User: The target is a fluoroacetyl-CoA-specific thioesterase-like domain-containing protein from Bacteroidota.

Target sequence: MIVTAHNTAIAMGSGDLSVFATPAMIALMEKAAMELAAQYCEPGQTTVGTRVNVDHKRATAVGIEVEARAELVSQEGRKLTFRVVATDERGEIGSGEHDRFIVDREKFMSKL

Starting minibinder: MSVSVTVTFPNGNRVEASGRVVDNPDGDNKILEMEALFVLKRKGGKLPKAEMVAMGRLVPADITEAEAEQEVVDFVRRDLPHADDLSPDDD

The predicted pose of the binder on its target:
């Protein structure tokens, strides 16, 4: 992901500075974890996010490259736990944990 | 434009990766959004080592498929170099 005018705190309404938004960092981390989680699904299954617990420790300017990594830490039945880390060219900008649950797609949607 | 590659390391481990060229809202260049997936099954019923990396890179607006593929390969080798150091027998 590149930090652009569209994913800054001011653009997303999560602050008033033109810096990489915390919710944009979280979205990138969740995307990485979600795509990794898909490797553990059977046909007709997907995953849903249930918990995000991260720190955003350093700001990143517009135009800078951002990387997110997701690593599977544990699986307890249908619950998958990931370590998530975001970095820019100067190093780590945020990290923490993310939980996802494996669900049946149609069954999950039918109970909304 | 989208590209997909498999990067095979000297130890035989494989990383599946892809890139998608998207518009840069802030300029005339493009953004190459890249993702790489590494999964290593471990012996003895241990939890697989599994890692996904996602990043974007500014690229020329006229980037070719071959150039985008090379960017994805370079991304994998730079950001998942430890795939060459891991084995199903590791702790």
């Amino acid at each position: 992901m590149i930090v652009t005018a569209h994913n800054t705190a001011i653009a997303m309404g999560s602050g008033d500075l033109s810096v990489f938004a915390t919710p944009a960092m979280i979205a990138l981390m969740e995307k990485a974890a979600m795509e990794l989680a898909a490797q553990y699904c059977e046909p007709g299954q997907t995953t849903v996010g249930t918990r995000v617990n991260v720190d955003h420790k350093r700001a990143t300017a517009v135009g800078i490259e951002v990387e997110a990594r997701a690593e599977l830490v544990s699986q307890e039945g249908r619950k998958l736990t990931f370590r998530v880390v975001a970095t820019d060219e100067r190093g780590e900008i945020g990290s923490g944990e993310h939980d996802r649950f494996i669900v049946d797609r149609e069954k999950f949607m039918s109970k909304l | 434009m989208s590209v997909s590659v498999t990067v095979t390391f000297p130890n035989g481990n494989r990383v599946e990766a892809s890139g998608r060229v998207v518009d840069n809202p802030d300029g005339d260049n493009k953004i190459l959004e890249m993702e790489a997936l590494f999964v290593l099954k471990r012996k003895g019923g241990k939890l697989p080592k599994a890692e996904m990396v996602a990043m974007g890179r500014l690229v020329p607006a006229d980037i070719t498929e071959a150039e985008a593929e090379q960017e994805v390969v370079d991304f994998v080798r730079r950001d998942l170099p430890h795939a060459d150091d891991l084995s199903p027998d590791d702790d």

Reply: The structures and binding outcomes here are computational predictions, and none has been measured.

User: Might the binder's E35D variant be expected to bind the target more poorly?

Reply: No; predicted binding is similar. Shortening this third-strand side chain removes a salt bridge to the target's Lys31 and leaves a negative charge near the target's own Glu35. The bridge apparently matters little. The starting sequence remains the working design.

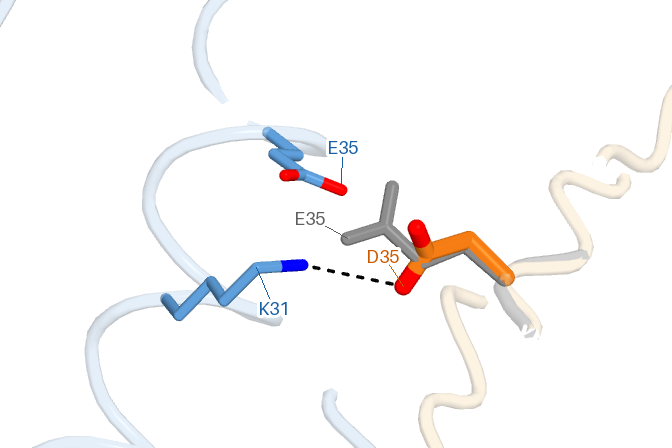
E35D, with the old side chain in gray, the new one in orange, and target Lys31 and Glu35 in blue. Only one of the repeated predictions is pictured each time, with dashes for its possible hydrogen bonds; the text follows the consensus of the predictions, so the two can differ.

User: Would L80F hurt how this binder sticks to the target?

Reply: No, it's actually predicted to help. Leucine and phenylalanine at this loop position both only graze the target's Arg69, so direct contact doesn't explain the gain. Elsewhere, binder Lys49 gains a salt bridge to target Glu71, while binder Met55 loses contact with target Glu65. L80F joins the working design.

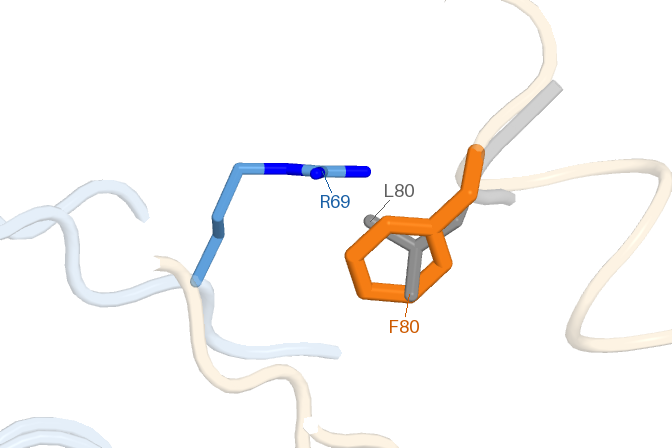
L80F beside target Arg69.

User: Does M55Y hurt binding?

Reply: No, modelled binding is essentially unchanged. On the binder's fourth strand, Met55 rests against target Glu67. Tyrosine keeps that contact and reaches target Glu65 with a hydrogen bond, which may only replace bonds to water. Methionine stays.

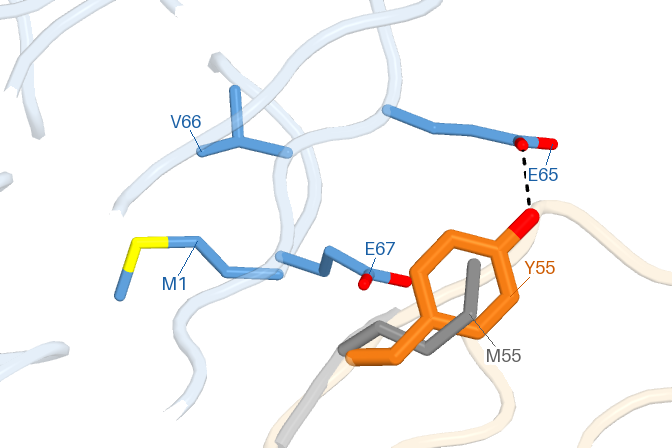
M55Y with target Met1, Glu65, Val66 and Glu67.

User: Might the A54W variant bind more poorly?

Reply: Yes, poorer binding is expected. The binder's Ala54, on the fourth strand, forms a backbone hydrogen bond with target Ala68. Tryptophan preserves it and reaches the target's helical Leu28, Lys31 and Glu35, but binder Glu33 loses its hydrogen bond to target Met1. The large ring may disturb the fit, and the mutation is dropped.

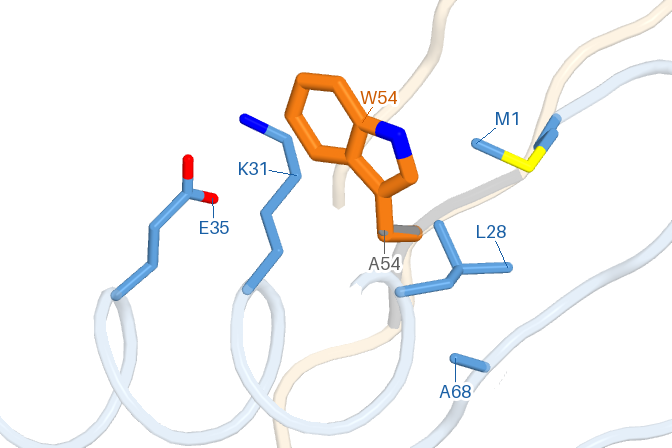
A54W with target Met1, Leu28, Lys31, Glu35 and Ala68.

User: Would E33Y weaken the binder's hold?

Reply: Yes, it's predicted to hurt badly. Glu33, on the binder's third strand, hydrogen-bonds to the backbone of target Met1, whereas tyrosine hardly reaches that residue. Binder Met55 regains contact with target Glu65, but that doesn't compensate. An aromatic ring may be hard to accommodate here, so glutamate stays.

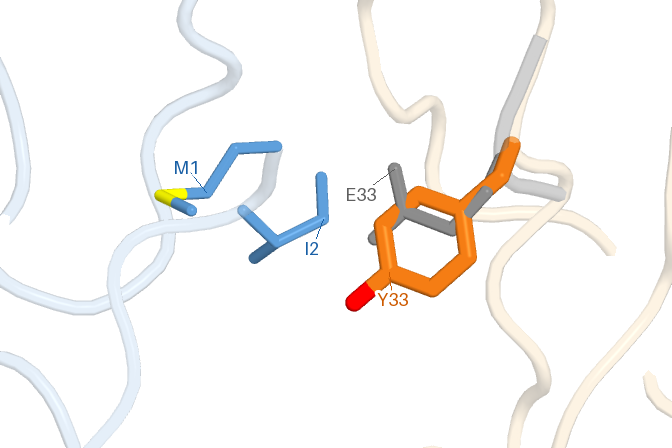
E33Y near target Met1 and Ile2.

User: Does E51W hurt binding?

Reply: Yes, predicted binding is far worse. The binder's fourth-strand Glu51 forms a salt bridge with target Arg69 while lying against the like-charged target Glu71. Tryptophan still touches Glu71 but cannot form the bridge. Binder Lys49 also loses its bridge to Glu71, and binder Leu47 its contact with target Val73. The broken charge pairs probably contribute, and the mutation is discarded.

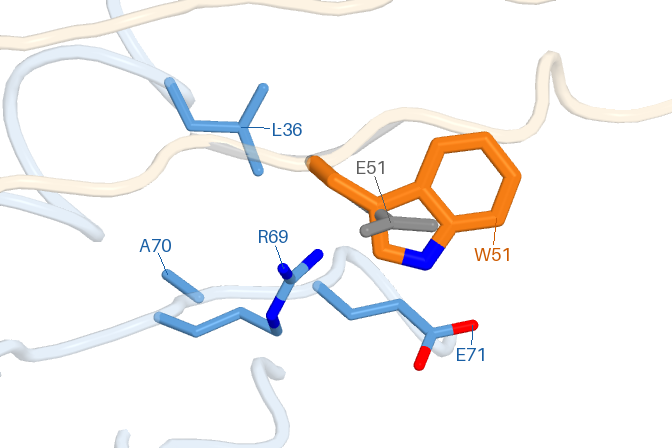
E51W with target Leu36, Arg69, Ala70 and Glu71.

User: Might A54L be expected to weaken binding?

Reply: No; this variant is expected to bind better. Leucine keeps alanine's backbone bond to target Ala68 and adds contacts with target Leu28, Lys31 and Ala32. Binder Leu58 also gains a backbone hydrogen bond to target Glu65. Leucine plausibly fills nonpolar space that alanine leaves empty and tryptophan overfills. The working design now carries L80F and A54L.

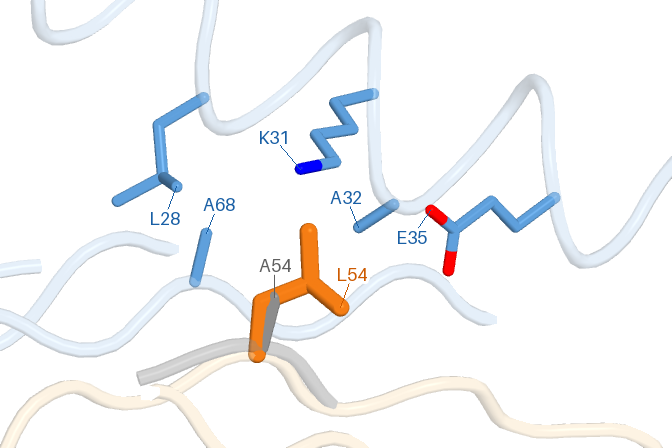
A54L with target Leu28, Lys31, Ala32, Glu35 and Ala68.

User: Would E33D hurt how the binder sticks?

Reply: No, the predictions show no real effect. The shorter aspartate gives up the hydrogen bond to target Met1 and only brushes that residue. Losing this bond is therefore unlikely to explain the tyrosine result alone; bulk or loss of charge fits both variants better. Glutamate is retained.

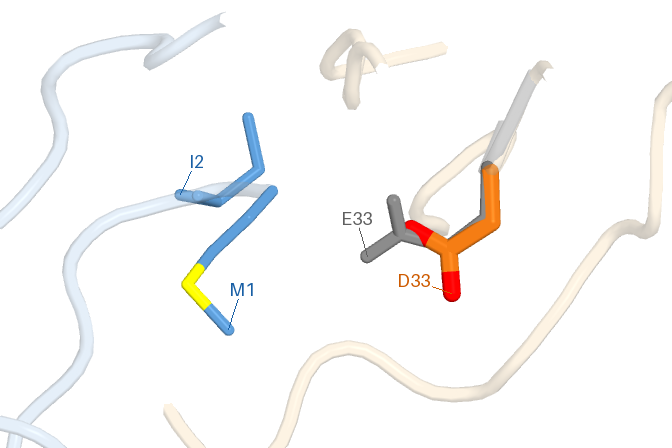
E33D near target Met1 and Ile2.

User: Does E35H hurt the binder's binding?

Reply: No, computed binding is about the same. In the working design, binder Glu35 sits near the target's Glu35, and histidine replaces that like-charge encounter with a hydrogen bond. Together with the aspartate result, this suggests a tolerant position. The mutation isn't carried forward.

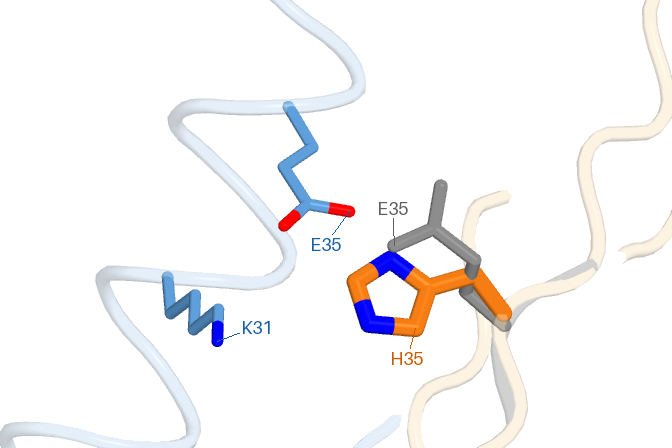
Binder mutation E35H with target Lys31 and Glu35.

User: Might the R14T variant bind more poorly?

Reply: No; similar binding is expected. Neither arginine nor threonine at this site on the binder's second strand makes lasting contact with the target, which probably explains the indifference. The working design is unchanged.

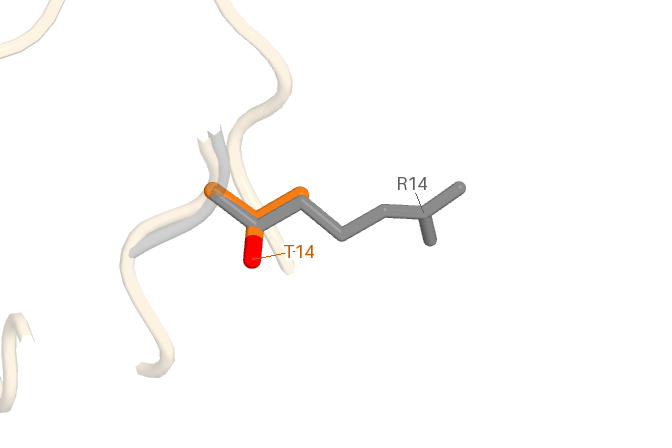
R14T, with no target residue close enough to be drawn.

User: Would L58I loosen the binder's hold?

Reply: No, little effect is predicted. Like leucine, isoleucine at this fourth-strand position nestles against target Ile2 and keeps the backbone hydrogen bond to target Glu65. Either branching pattern seems to suit this hydrophobic contact, and leucine stays.

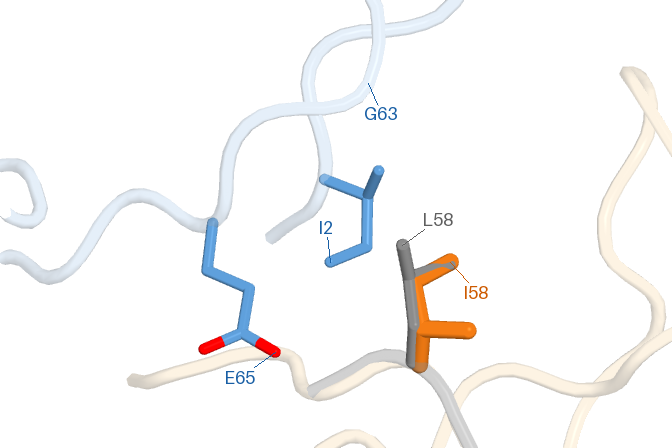
L58I with target Ile2, Gly63 and Glu65.

User: Does G56I hurt binding?

Reply: Yes, modelled binding falls sharply. Gly56, on the binder's fourth strand, lightly brushes target Met1, Ile2, Glu65 and Val66. Isoleucine presses against Met1 and Ile2, but a binder loop loses contacts: its Pro25 leaves target Thr4 and His6, and its Asp26 leaves Thr4. The added bulk may wedge this end of the interface open. Glycine is kept.

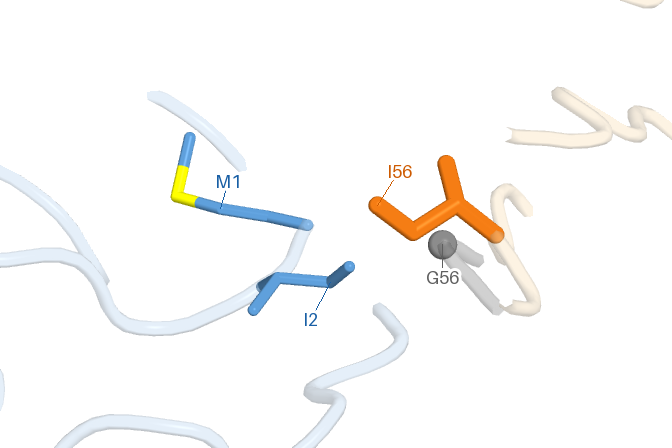
G56I beside target Met1 and Ile2.

User: Might R57H be expected to weaken binding?

Reply: No; predicted binding is similar. The binder's fourth-strand Arg57 lies along target Glu65 and forms a salt bridge with it. Histidine keeps the contact and offers a hydrogen bond instead, which appears sufficient. Arginine remains in the working design.

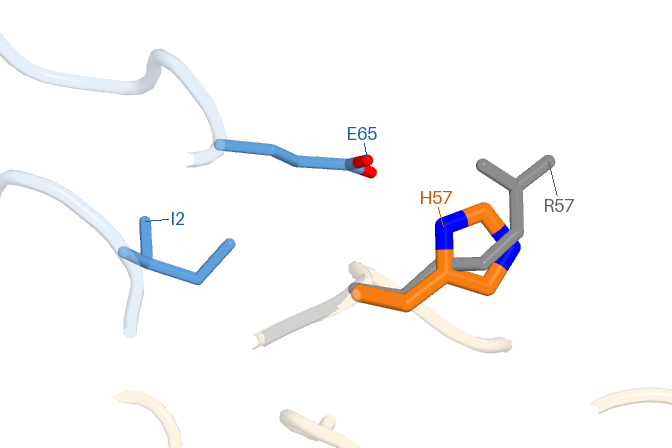
R57H with target Ile2 and Glu65.

User: Would E51G hurt how the binder sticks?

Reply: Yes, a large loss is predicted. Glycine only skims target Leu36, Ala70 and Glu71. The bridge to target Arg69 disappears, as does the one between binder Lys49 and target Glu71. Tryptophan loses the same pairs, which points to charge more than size, though glycine may also loosen the strand. Glutamate stays.

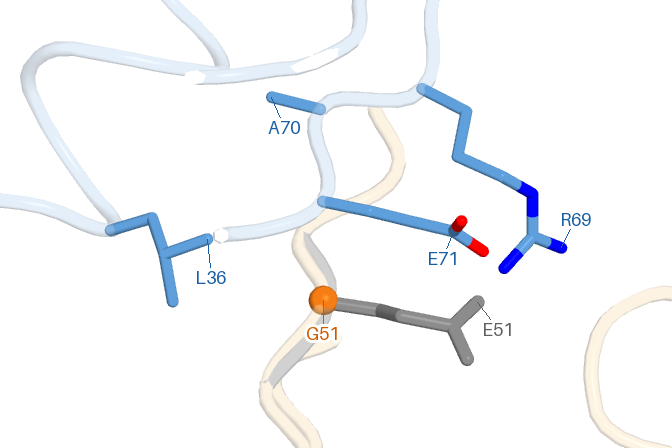
E51G with target Leu36, Arg69, Ala70 and Glu71.

User: Does D79S hurt binding?

Reply: No, computed binding is essentially unchanged. Asp79, in the binder's helix, sits near the like-charged target Glu67 and makes a backbone hydrogen bond to target Arg69. Serine removes the charge and keeps the bond, so any repulsion seems mild. The mutation isn't adopted.

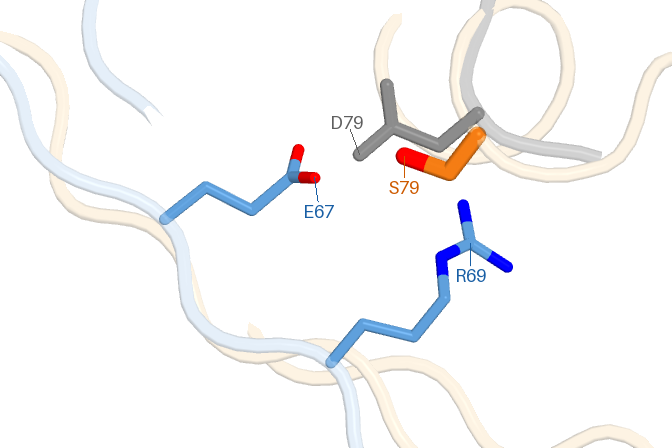
D79S near target Glu67 and Arg69.

User: Might the M52K variant bind more poorly?

Reply: No; it's expected to bind similarly. The binder's fourth-strand Met52 lies against target Ala32, Glu35 and Leu36, and its backbone pairs with target Ala70. Lysine keeps all of this and adds a salt bridge to target Glu35, perhaps offset by the cost of partly burying a charge. Methionine stays.

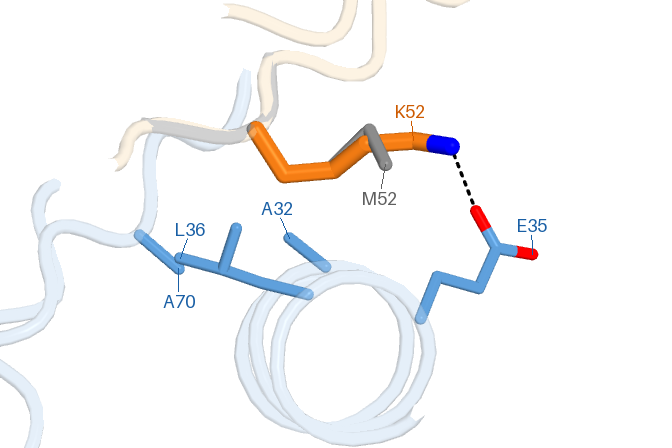
M52K with target Ala32, Glu35, Leu36 and Ala70.

User: Which design comes out best overall?

Reply: The working design with L80F and A54L. It is predicted to bind far better than the start, and its interface is modelled with confidence.

Final sequence: MSVSVTVTFPNGNRVEASGRVVDNPDGDNKILEMEALFVLKRKGGKLPKAEMVLMGRLVPADITEAEAEQEVVDFVRRDFPHADDLSPDDD

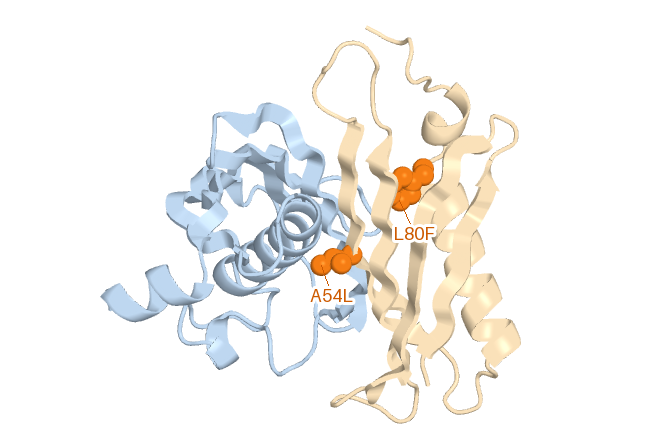
The whole complex, with the target in pale blue, the binder in pale orange, and the A54L and L80F side chains as orange spheres.

User: What does this target want from a binder?

Reply: The predictions favor a strand whose backbone at binder positions 50, 52 and 54 pairs with target Leu72, Ala70 and Ala68. Along it, they favor glutamate at 51 facing target Arg69, a medium-sized hydrophobic residue like leucine at 54 against the target's helix, and glycine at 56. Phenylalanine at binder position 80 also helps, for reasons its own contacts don't reveal.

Other binder positions allow some choice: methionine or lysine at 52, methionine or tyrosine at 55, arginine or histidine at 57, leucine or isoleucine at 58, and either acidic residue at 33. Extra polar bonds from 35, 52 or 55 bring no clear predicted gain. The changes to avoid, by these predictions, are tyrosine at 33, tryptophan at 54, a bulky residue like isoleucine at 56, and losing the acidic side chain at 51.